# Reshaping a nanobody against Plasmid maintenance system killer

The target is the bacterial protein Plasmid maintenance system killer.

Target sequence: MIENFKDRRLKRLYERADRSKIQADLVDKVERILARLEQALVIEDMDLPGYRLHSLKGDLKGFWSVSISGNWRVIFRFENGKARDVEMIDYH

Starting nanobody, numbered sequentially rather than by an antibody scheme: QVQLVESGGGLVQPGGSLRLSCAASGFLFLAYTMYWVRQPPGKGLEWVSGINVGGGETIYADSVEGRFTIIRDNDKKMVYLQMTSLKTEDTAVYYCAKGRRLGPNAPLEYEGQGTQVTVSS

Predicted complex (target, then binder):
């Protein structure tokens, strides 16, 4: 269950179906990731083919990452079936 | 704007069949469980059926199990209720609803105008 978004683009997509703030070639995958994340009970539910699920280090320690396309990622904190601080980033 | 638009109701004899439709817009349809609820004459809302986001898990009220089938089409953002073996007690206004989890007591959000189903001889 998603509790909150750090990223306003994702919040608008989730709450209003507003696709206009996300690149057209990314938005379909982003929608699928958010739908999966809403229903996830444990972090392993995000371990799907092509998602490349892993934990982040350094300044993003405490976040999990799943791949959108190229360098684009959805990152989030996950605890007790709840996702927080959900954001999409261009990670190099 | 969140919209749920129900259609397909009508007058039918006992033992008959109907298929209700719900067109969804204005929210991320893929992220939500979907429900049918109904309001019989002079009564409050009661839940009828629910379906998970993937469509692989369904729940039914005891009074309709075996007679009704909930279906979702994620590409078209549609929910359906296939009703068979209809009884006079199925007479109600039927509403489509969305929720965040599958369960008989799940909180439901945003209901449309409804569609009238009347089962009468």
């Amino acid at each position: 269950m998603i509790e909150n978004f750090k990223d306003r683009r994702l919040k608008r997509l989730y709450e209003r179906a507003d696709r206009s703030k996300i690149q057209a070639d990314l938005v379909d995958k982003v929608e699928r990731i958010l739908a999966r994340l809403e229903q996830a009970l444990v972090i392993e539910d995000m371990d799907l083919p092509g998602y490349r699920l892993h934990s982040l280090k350094g300044d993003l320690k405490g976040f999990w990452s799943v791949s959108i396309s190229g360098n684009w990622r959805v990152i989030f904190r996950f605890e007790n079936g709840k996702a927080r601080d959900v954001e999409m980033i261009d990670y190099h | 704007q969140v919209q749920l638009v129900e259609s397909g109701g009508g007058l039918v004899q006992p033992g008959g069949s109907l298929r209700l439709s719900c067109a969804a817009s204005g929210f991320l349809f893929l992220a939500y469980t979907m429900y049918w609820v109904r309001q019989p004459p002079g009564k409050g809302l009661e839940w009828v059926s629910g379906i998970n986001v993937g469509g692989g898990e369904t729940i039914y009220a005891d009074s309709v199990e075996g007679r009704f089938t909930i279906i979702r089409d994620n590409d078209k953002k549609m929910v359906y209720l296939q009703m068979t073996s209809l009884k006079t007690e199925d007479t109600a206004v039927y509403y489509c609803a969305k929720g965040r989890r599958l369960g008989p007591n799940a909180p439901l959000e945003y209901e449309g105008q409804g569609t009238q189903v009347t089962v009468s001889s």

Every structure here, and every verdict on whether a change strengthens, weakens or preserves binding, is computed rather than measured.

## Arg100Tyr

Problem: Arg100, in the binder's CDR3 loop, rests against target Met1, forms a salt bridge with Glu38 and hydrogen-bonds to Tyr14 and the Ile2 backbone. Its own backbone bonds to target Gln39. Would Arg100Tyr make the binder better?

Solution: Probably not; it looks worse, with no reliably predicted pose. Tyrosine's bulky ring may fit poorly where flexible arginine reaches several partners. The starting design remains the template, meaning the best design so far.

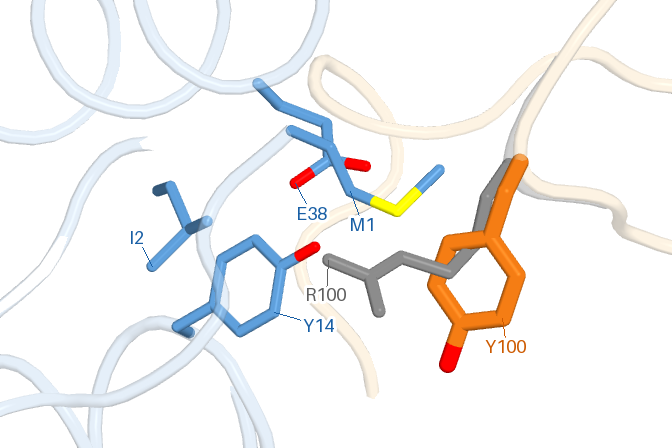
Arg100Tyr overlaid on the template's pose, with the old side chain gray, the new one orange and target Met1, Ile2, Tyr14 and Glu38 blue. Each close-up shows one of several predicted models, with close polar atoms joined by dashes; only those that persist from model to model count as bonds in the text.

## Arg100Ser

Problem: Serine greatly shortens the same side chain that reaches target Tyr14 and Glu38. Is binding better after Arg100Ser, or not?

Solution: It is predicted to be worse, and the binder's placement is uncertain. Serine is polar but probably too short to reach arginine's partners.

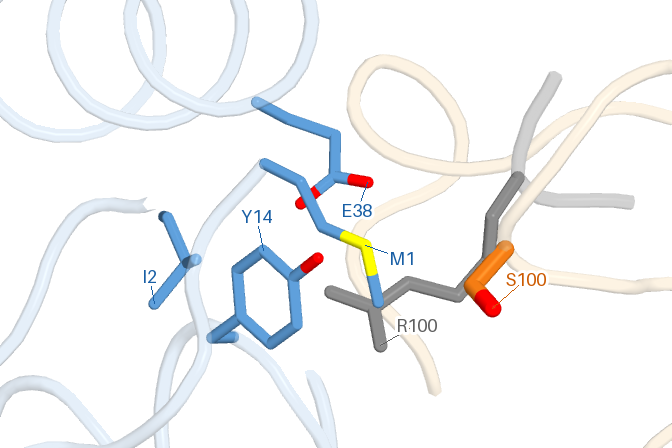
Arg100Ser with target Met1, Ile2, Tyr14 and Glu38.

## Ala31Leu/Tyr32Phe

Problem: In the binder's CDR1, Ala31 and Tyr32 both touch target Tyr14. Ala31 also meets target Ala35 and hydrogen-bonds through its backbone to Gln39. Does Ala31Leu/Tyr32Phe impair binding?

Solution: Yes, predicted binding is impaired, and no dependable pose emerges. Leucine may crowd the target's helices, but this variant cannot separate the two changes.

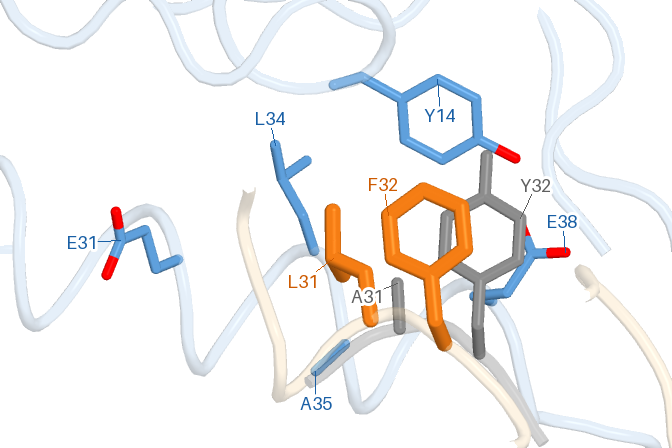
Ala31Leu/Tyr32Phe with target Tyr14, Glu31, Leu34, Ala35 and Glu38.

## Leu28Val/Ala31Lys

Problem: Binder Leu28, also in CDR1, lies against target Tyr14 and Glu31, while binder Ala31 meets target Tyr14, Ala35 and Gln39. Would Leu28Val/Ala31Lys make the binder better?

Solution: Probably not; it looks worse and cannot be placed with confidence. Valine shortens a hydrophobic side chain, and lysine adds length and charge. Either could be responsible.

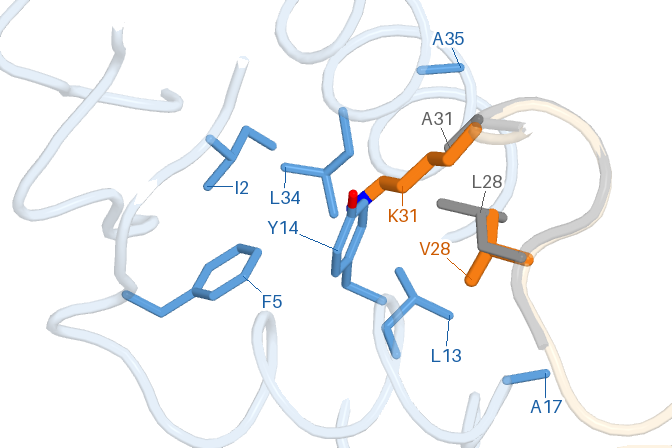
Leu28Val/Ala31Lys overlaid on the template's pose, with target Ile2, Phe5, Leu13, Tyr14, Ala17, Leu34 and Ala35.

## Arg100His

Problem: Binder Arg100 pairs its positive charge with target Glu38, whereas histidine is usually neutral. Is binding better after Arg100His, or not?

Solution: Not better; it is predicted to be about the same, so the template stays. His100 touches target Met1 and Glu38, hydrogen-bonds to Glu38 and keeps the backbone bond to Gln39. Binder Ala31 loses contact with target Tyr14. A suitably placed hydrogen bond can apparently stand in for the salt bridge.

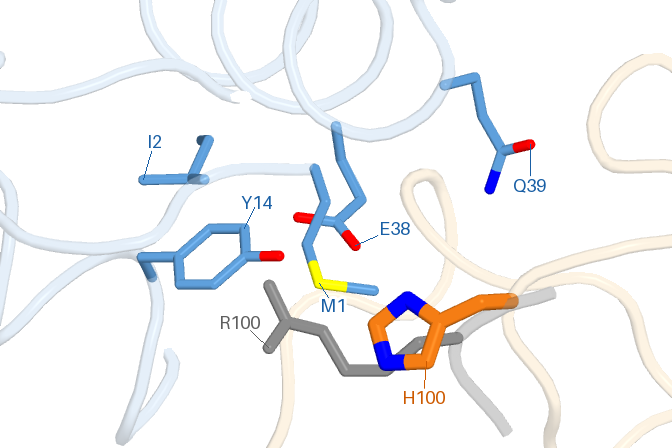
Arg100His with target Met1, Ile2, Tyr14, Glu38 and Gln39.

## Phe27Val

Problem: Binder Phe27, in CDR1, only grazes target Glu15, Arg16 and Ala17. Does Phe27Val impair binding?

Solution: Yes, modelled binding suffers, and the pose becomes uncertain. Such faint contacts do not explain the loss; the ring may instead support the loop's shape.

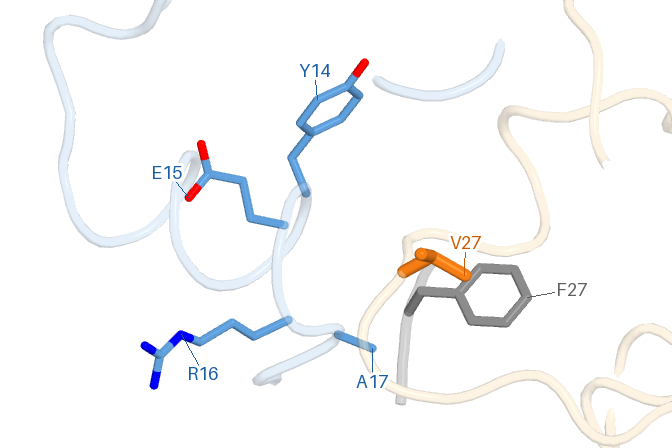
Phe27Val with target Tyr14, Glu15, Arg16 and Ala17.

## Val53Pro

Problem: Val53, in the binder's CDR2, leans on Gln39 in a target helix. Would Val53Pro make the binder better?

Solution: Probably, yes, and this variant becomes the template. Pro53 keeps the Gln39 contact, while binder Leu30 gains one with target Arg32. Proline restricts the backbone, which may hold the loop in a shape suited to the target.

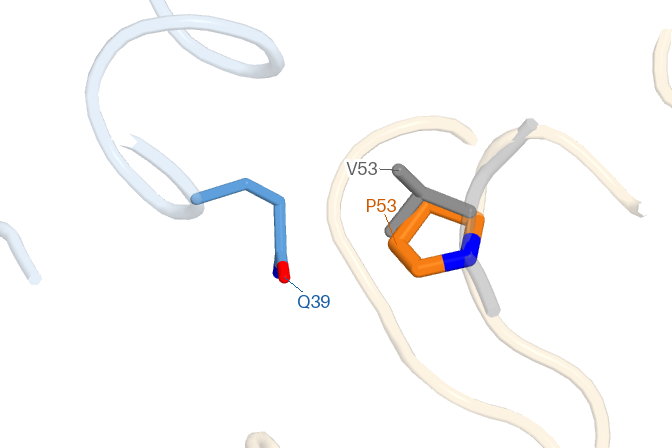
Val53Pro with target Gln39.

## Tyr32Phe

Problem: Binder Tyr32 sits against target Tyr14, and phenylalanine lacks only its hydroxyl. Is binding better after Tyr32Phe alone, or not?

Solution: Better, yes, by a large predicted margin, and the change joins the template. Phe32 still meets Tyr14, so the contacts alone do not explain the gain. Perhaps the hydroxyl was costly to bury without a good partner. The result also points to leucine as the trouble in Ala31Leu/Tyr32Phe, although that variant lacks Pro53.

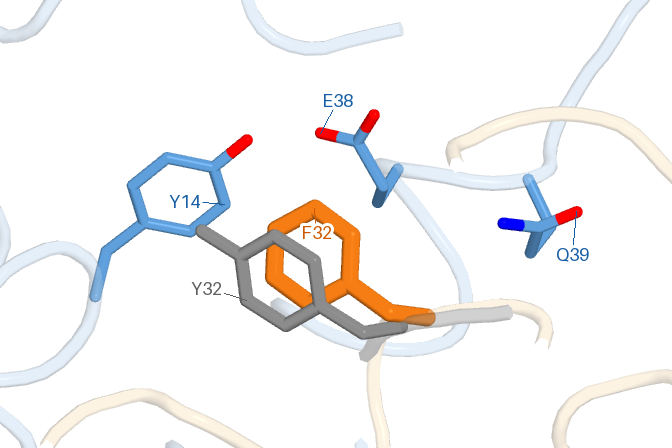
Tyr32Phe with target Tyr14, Glu38 and Gln39.

## Gly26Tyr/Arg100Gln

Problem: Binder Gly26, at the start of CDR1, skims target Glu15, Arg16 and Ala17. Binder Arg100 now contacts target Met1, Tyr14, Glu38 and Gln39. Does Gly26Tyr/Arg100Gln impair binding?

Solution: No, it improves predicted binding, and both changes are carried forward. Tyr26 stays at the fringe. Gln100 gives up the salt bridge and the Tyr14 bond, but nestles against Glu38 and hydrogen-bonds to its side chain and backbone, keeping Met1 and Gln39. Binder Phe32 also gains contact with target Glu38. A closer fit around Glu38 is a plausible cause, though neither change is tested alone.

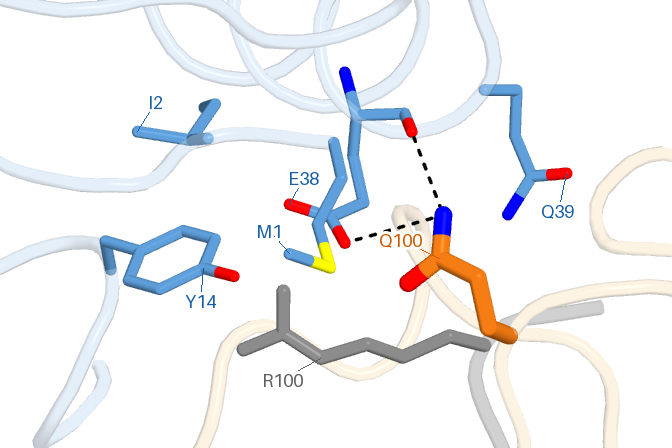
Arg100Gln with target Met1, Ile2, Tyr14, Glu38 and Gln39.

## Leu28Ile

Problem: In this template, binder Leu28 touches target Tyr14, Glu31 and Leu34, and shares a backbone-to-backbone hydrogen bond with Tyr14. Would Leu28Ile make the binder better?

Solution: Probably not; it looks worse. Ile28 touches target Leu13, Tyr14 and Leu34 but loses Glu31 and the hydrogen bond, and binder Leu30 loses target Arg32. Isoleucine branches closer to the backbone, which may nudge the loop out of position.

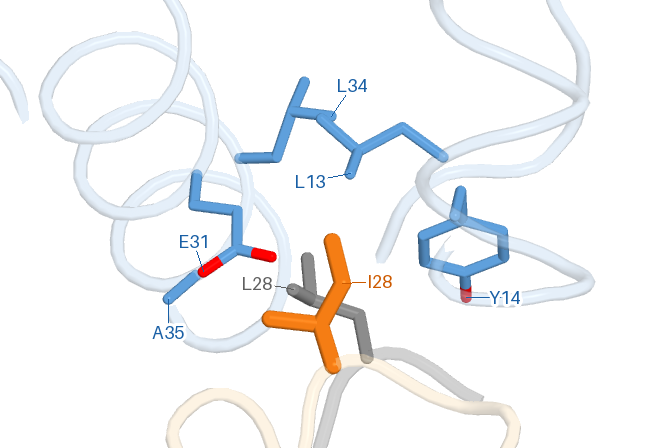
Leu28Ile with target Leu13, Tyr14, Glu31, Leu34 and Ala35.

## Ala31Val

Problem: Binder Ala31 now tucks against target Ala35 and Glu38, its backbone still bonded to Gln39. Is binding better after Ala31Val, or not?

Solution: It is predicted to be far worse, with no trustworthy pose. The loop seems to lie so close to the helix that even two extra methyl groups do not fit.

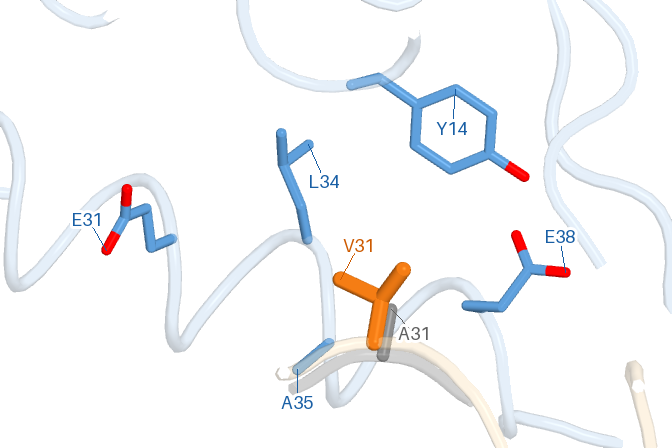
Ala31Val with target Tyr14, Glu31, Leu34, Ala35 and Glu38.

## Ala31Gln

Problem: Glutamine puts a longer, flexible, polar side chain in the same spot beside target Ala35 and Glu38. Does Ala31Gln impair binding?

Solution: Yes, computed binding is severely impaired, and the pose is again unresolved. With both a hydrophobic and a polar replacement faring badly, size is the likely obstacle.

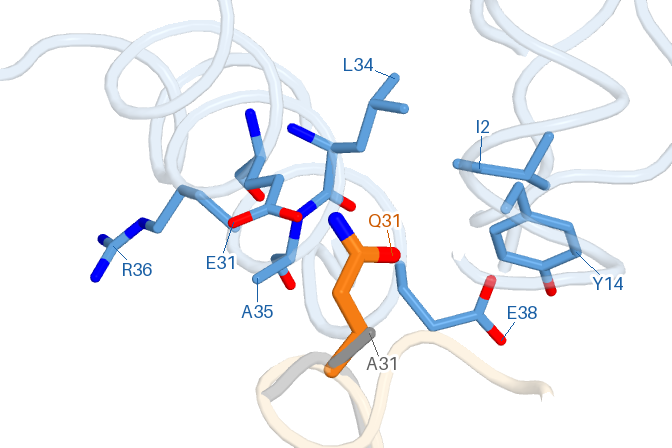
Ala31Gln overlaid on the template's pose, with target Ile2, Tyr14, Glu31, Leu34, Ala35, Arg36 and Glu38.

## Pro53Gly

Problem: Binder Pro53 rests its ring on target Gln39. Would Pro53Gly make the binder better?

Solution: Probably not; it looks worse. Gly53 makes no consistent contact with the target, and binder Gln100 loses its packing against target Glu38. Removing the side chain and loosening the backbone may both contribute.

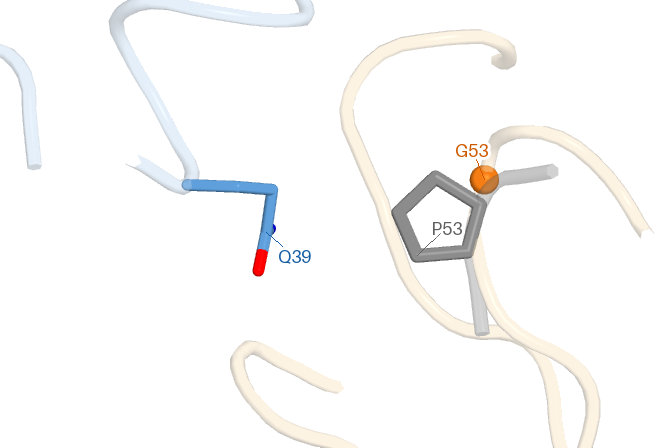
Pro53Gly with target Gln39.

## Phe27Glu

Problem: Binder Phe27 lightly brushes target Tyr14, Glu15, Arg16 and Ala17. Is binding better after Phe27Glu, or not?

Solution: It is expected to be far worse, and the binder finds no convincing placement. As with valine, losing the ring may unsettle CDR1. A negative charge near target Glu15 could add to the cost.

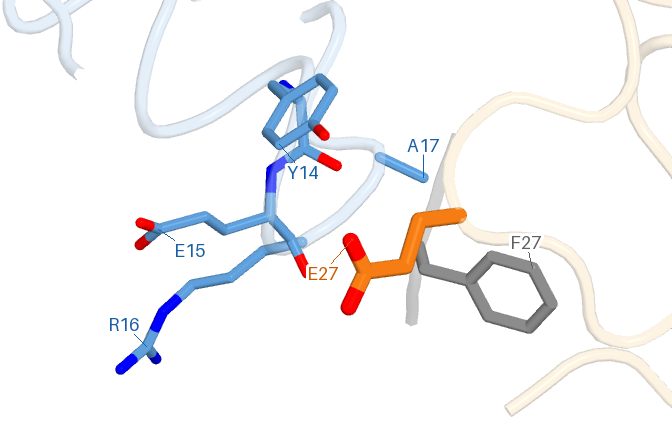
Phe27Glu with target Tyr14, Glu15, Arg16 and Ala17.

## Phe32Leu

Problem: Binder Phe32 presses against target Tyr14 and Glu38. Does Phe32Leu impair binding?

Solution: Yes, predicted binding falls sharply, leaving no reliable pose. Hydrophobicity alone seems insufficient here: a flat aromatic ring probably fills this space in a way that branched leucine cannot.

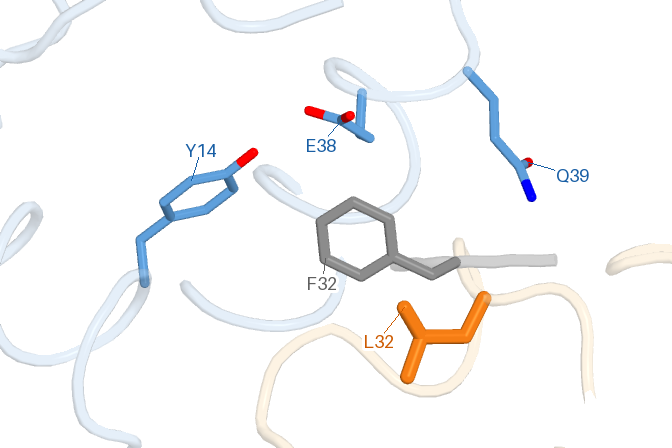
Phe32Leu with target Tyr14, Glu38 and Gln39.

## Tyr26Phe

Problem: Binder Tyr26 makes only glancing contact with target Glu15, Arg16 and Ala17. Would Tyr26Phe make the binder better?

Solution: Probably not; it looks unchanged, and the template keeps tyrosine. Phe26 skims the same residues, suggesting that the hydroxyl matters little at this edge of the interface.

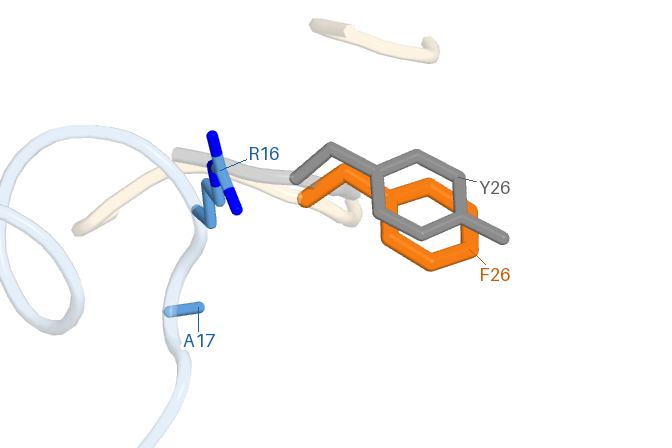
Tyr26Phe with target Arg16 and Ala17.

## Gln100Phe

Problem: Binder Gln100 touches target Met1 and Glu38, with hydrogen bonds to Glu38 and, through its backbone, Gln39. Is binding better after Gln100Phe, or not?

Solution: It is far worse in the prediction. Phe100 lands on a different patch, made of target Tyr14, Glu31, Leu34 and Ala35. The ring cannot replace glutamine's hydrogen bonds and may draw the binder into a less favorable pose.

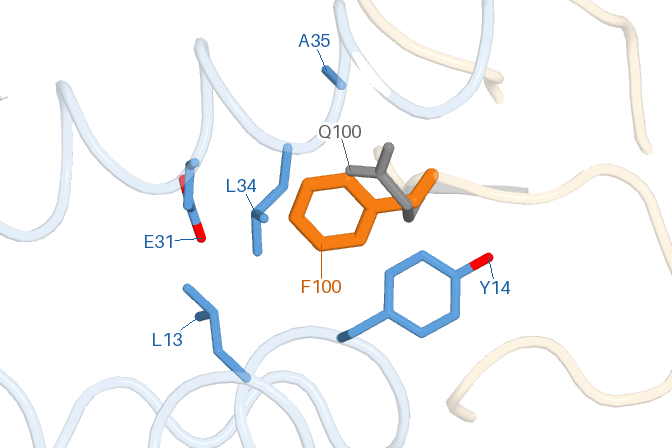
Gln100Phe with the template binder overlaid on the new pose, showing target Leu13, Tyr14, Glu31, Leu34 and Ala35.

## Leu30Met

Problem: Binder Leu30, in CDR1, lies along a target helix at Arg32 and Ala35. Does Leu30Met impair binding?

Solution: No; predicted binding is left intact but no better, so the template keeps leucine. Met30 retains both contacts and adds target Glu31, while binder Arg101 gains packing and a hydrogen bond with target Gln39. The site appears to accept either hydrophobic chain, and the added contacts bring no evident benefit.

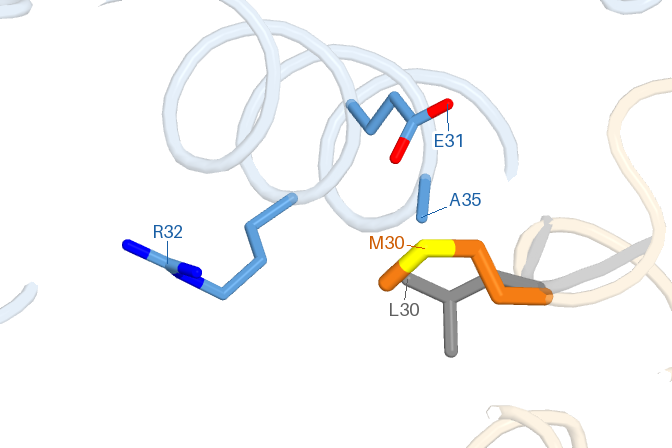
Leu30Met with target Glu31, Arg32 and Ala35.

## The design with Gly26Tyr/Tyr32Phe/Val53Pro/Arg100Gln

The best design of the series carries Gly26Tyr/Tyr32Phe/Val53Pro/Arg100Gln. It is predicted to bind far better than the start, and its interface is modelled with confidence.

Final sequence: QVQLVESGGGLVQPGGSLRLSCAASYFLFLAFTMYWVRQPPGKGLEWVSGINPGGGETIYADSVEGRFTIIRDNDKKMVYLQMTSLKTEDTAVYYCAKGQRLGPNAPLEYEGQGTQVTVSS

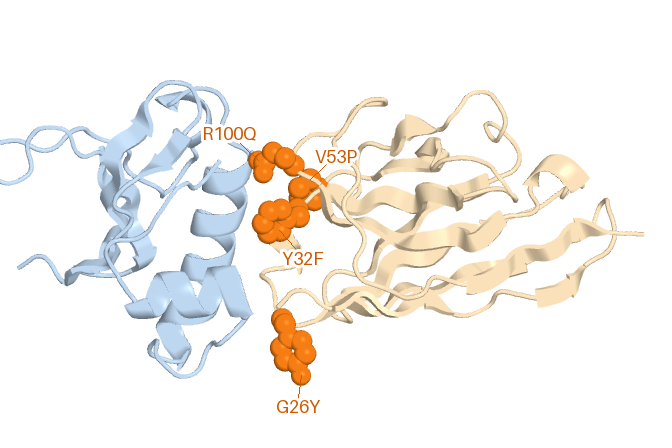
The whole final complex, with the target pale blue, the binder pale orange and side chains that differ from the start as orange spheres.

## What this target wants from a binder

The predictions favor a largely hydrophobic CDR1 fitted closely to the target's helical surface, around Tyr14 and the stretch from Glu31 to Gln39. Shape matters here. Binder position 28 prefers leucine to isoleucine, and position 32 strongly prefers phenylalanine to either tyrosine or leucine. Position 31 does best as alanine, small enough to sit against the helix while its backbone bonds to target Gln39. Position 30 accepts leucine or methionine.

At binder position 100, the predictions favor a polar side chain that can reach and bond to target Glu38. Glutamine does so in the best design, and a positive charge appears unnecessary. Next door, binder Arg101 rests on target Leu41. In CDR2, proline is the best residue tried at position 53, against target Gln39. At the rim, binder position 26 takes tyrosine or phenylalanine, and Phe27 is worth keeping despite its slight contact.

The changes to avoid, by these predictions, are larger side chains at binder position 31, loss of the ring at 27 or 32, branching near the backbone at 28, glycine at 53, and serine, tyrosine or phenylalanine at 100.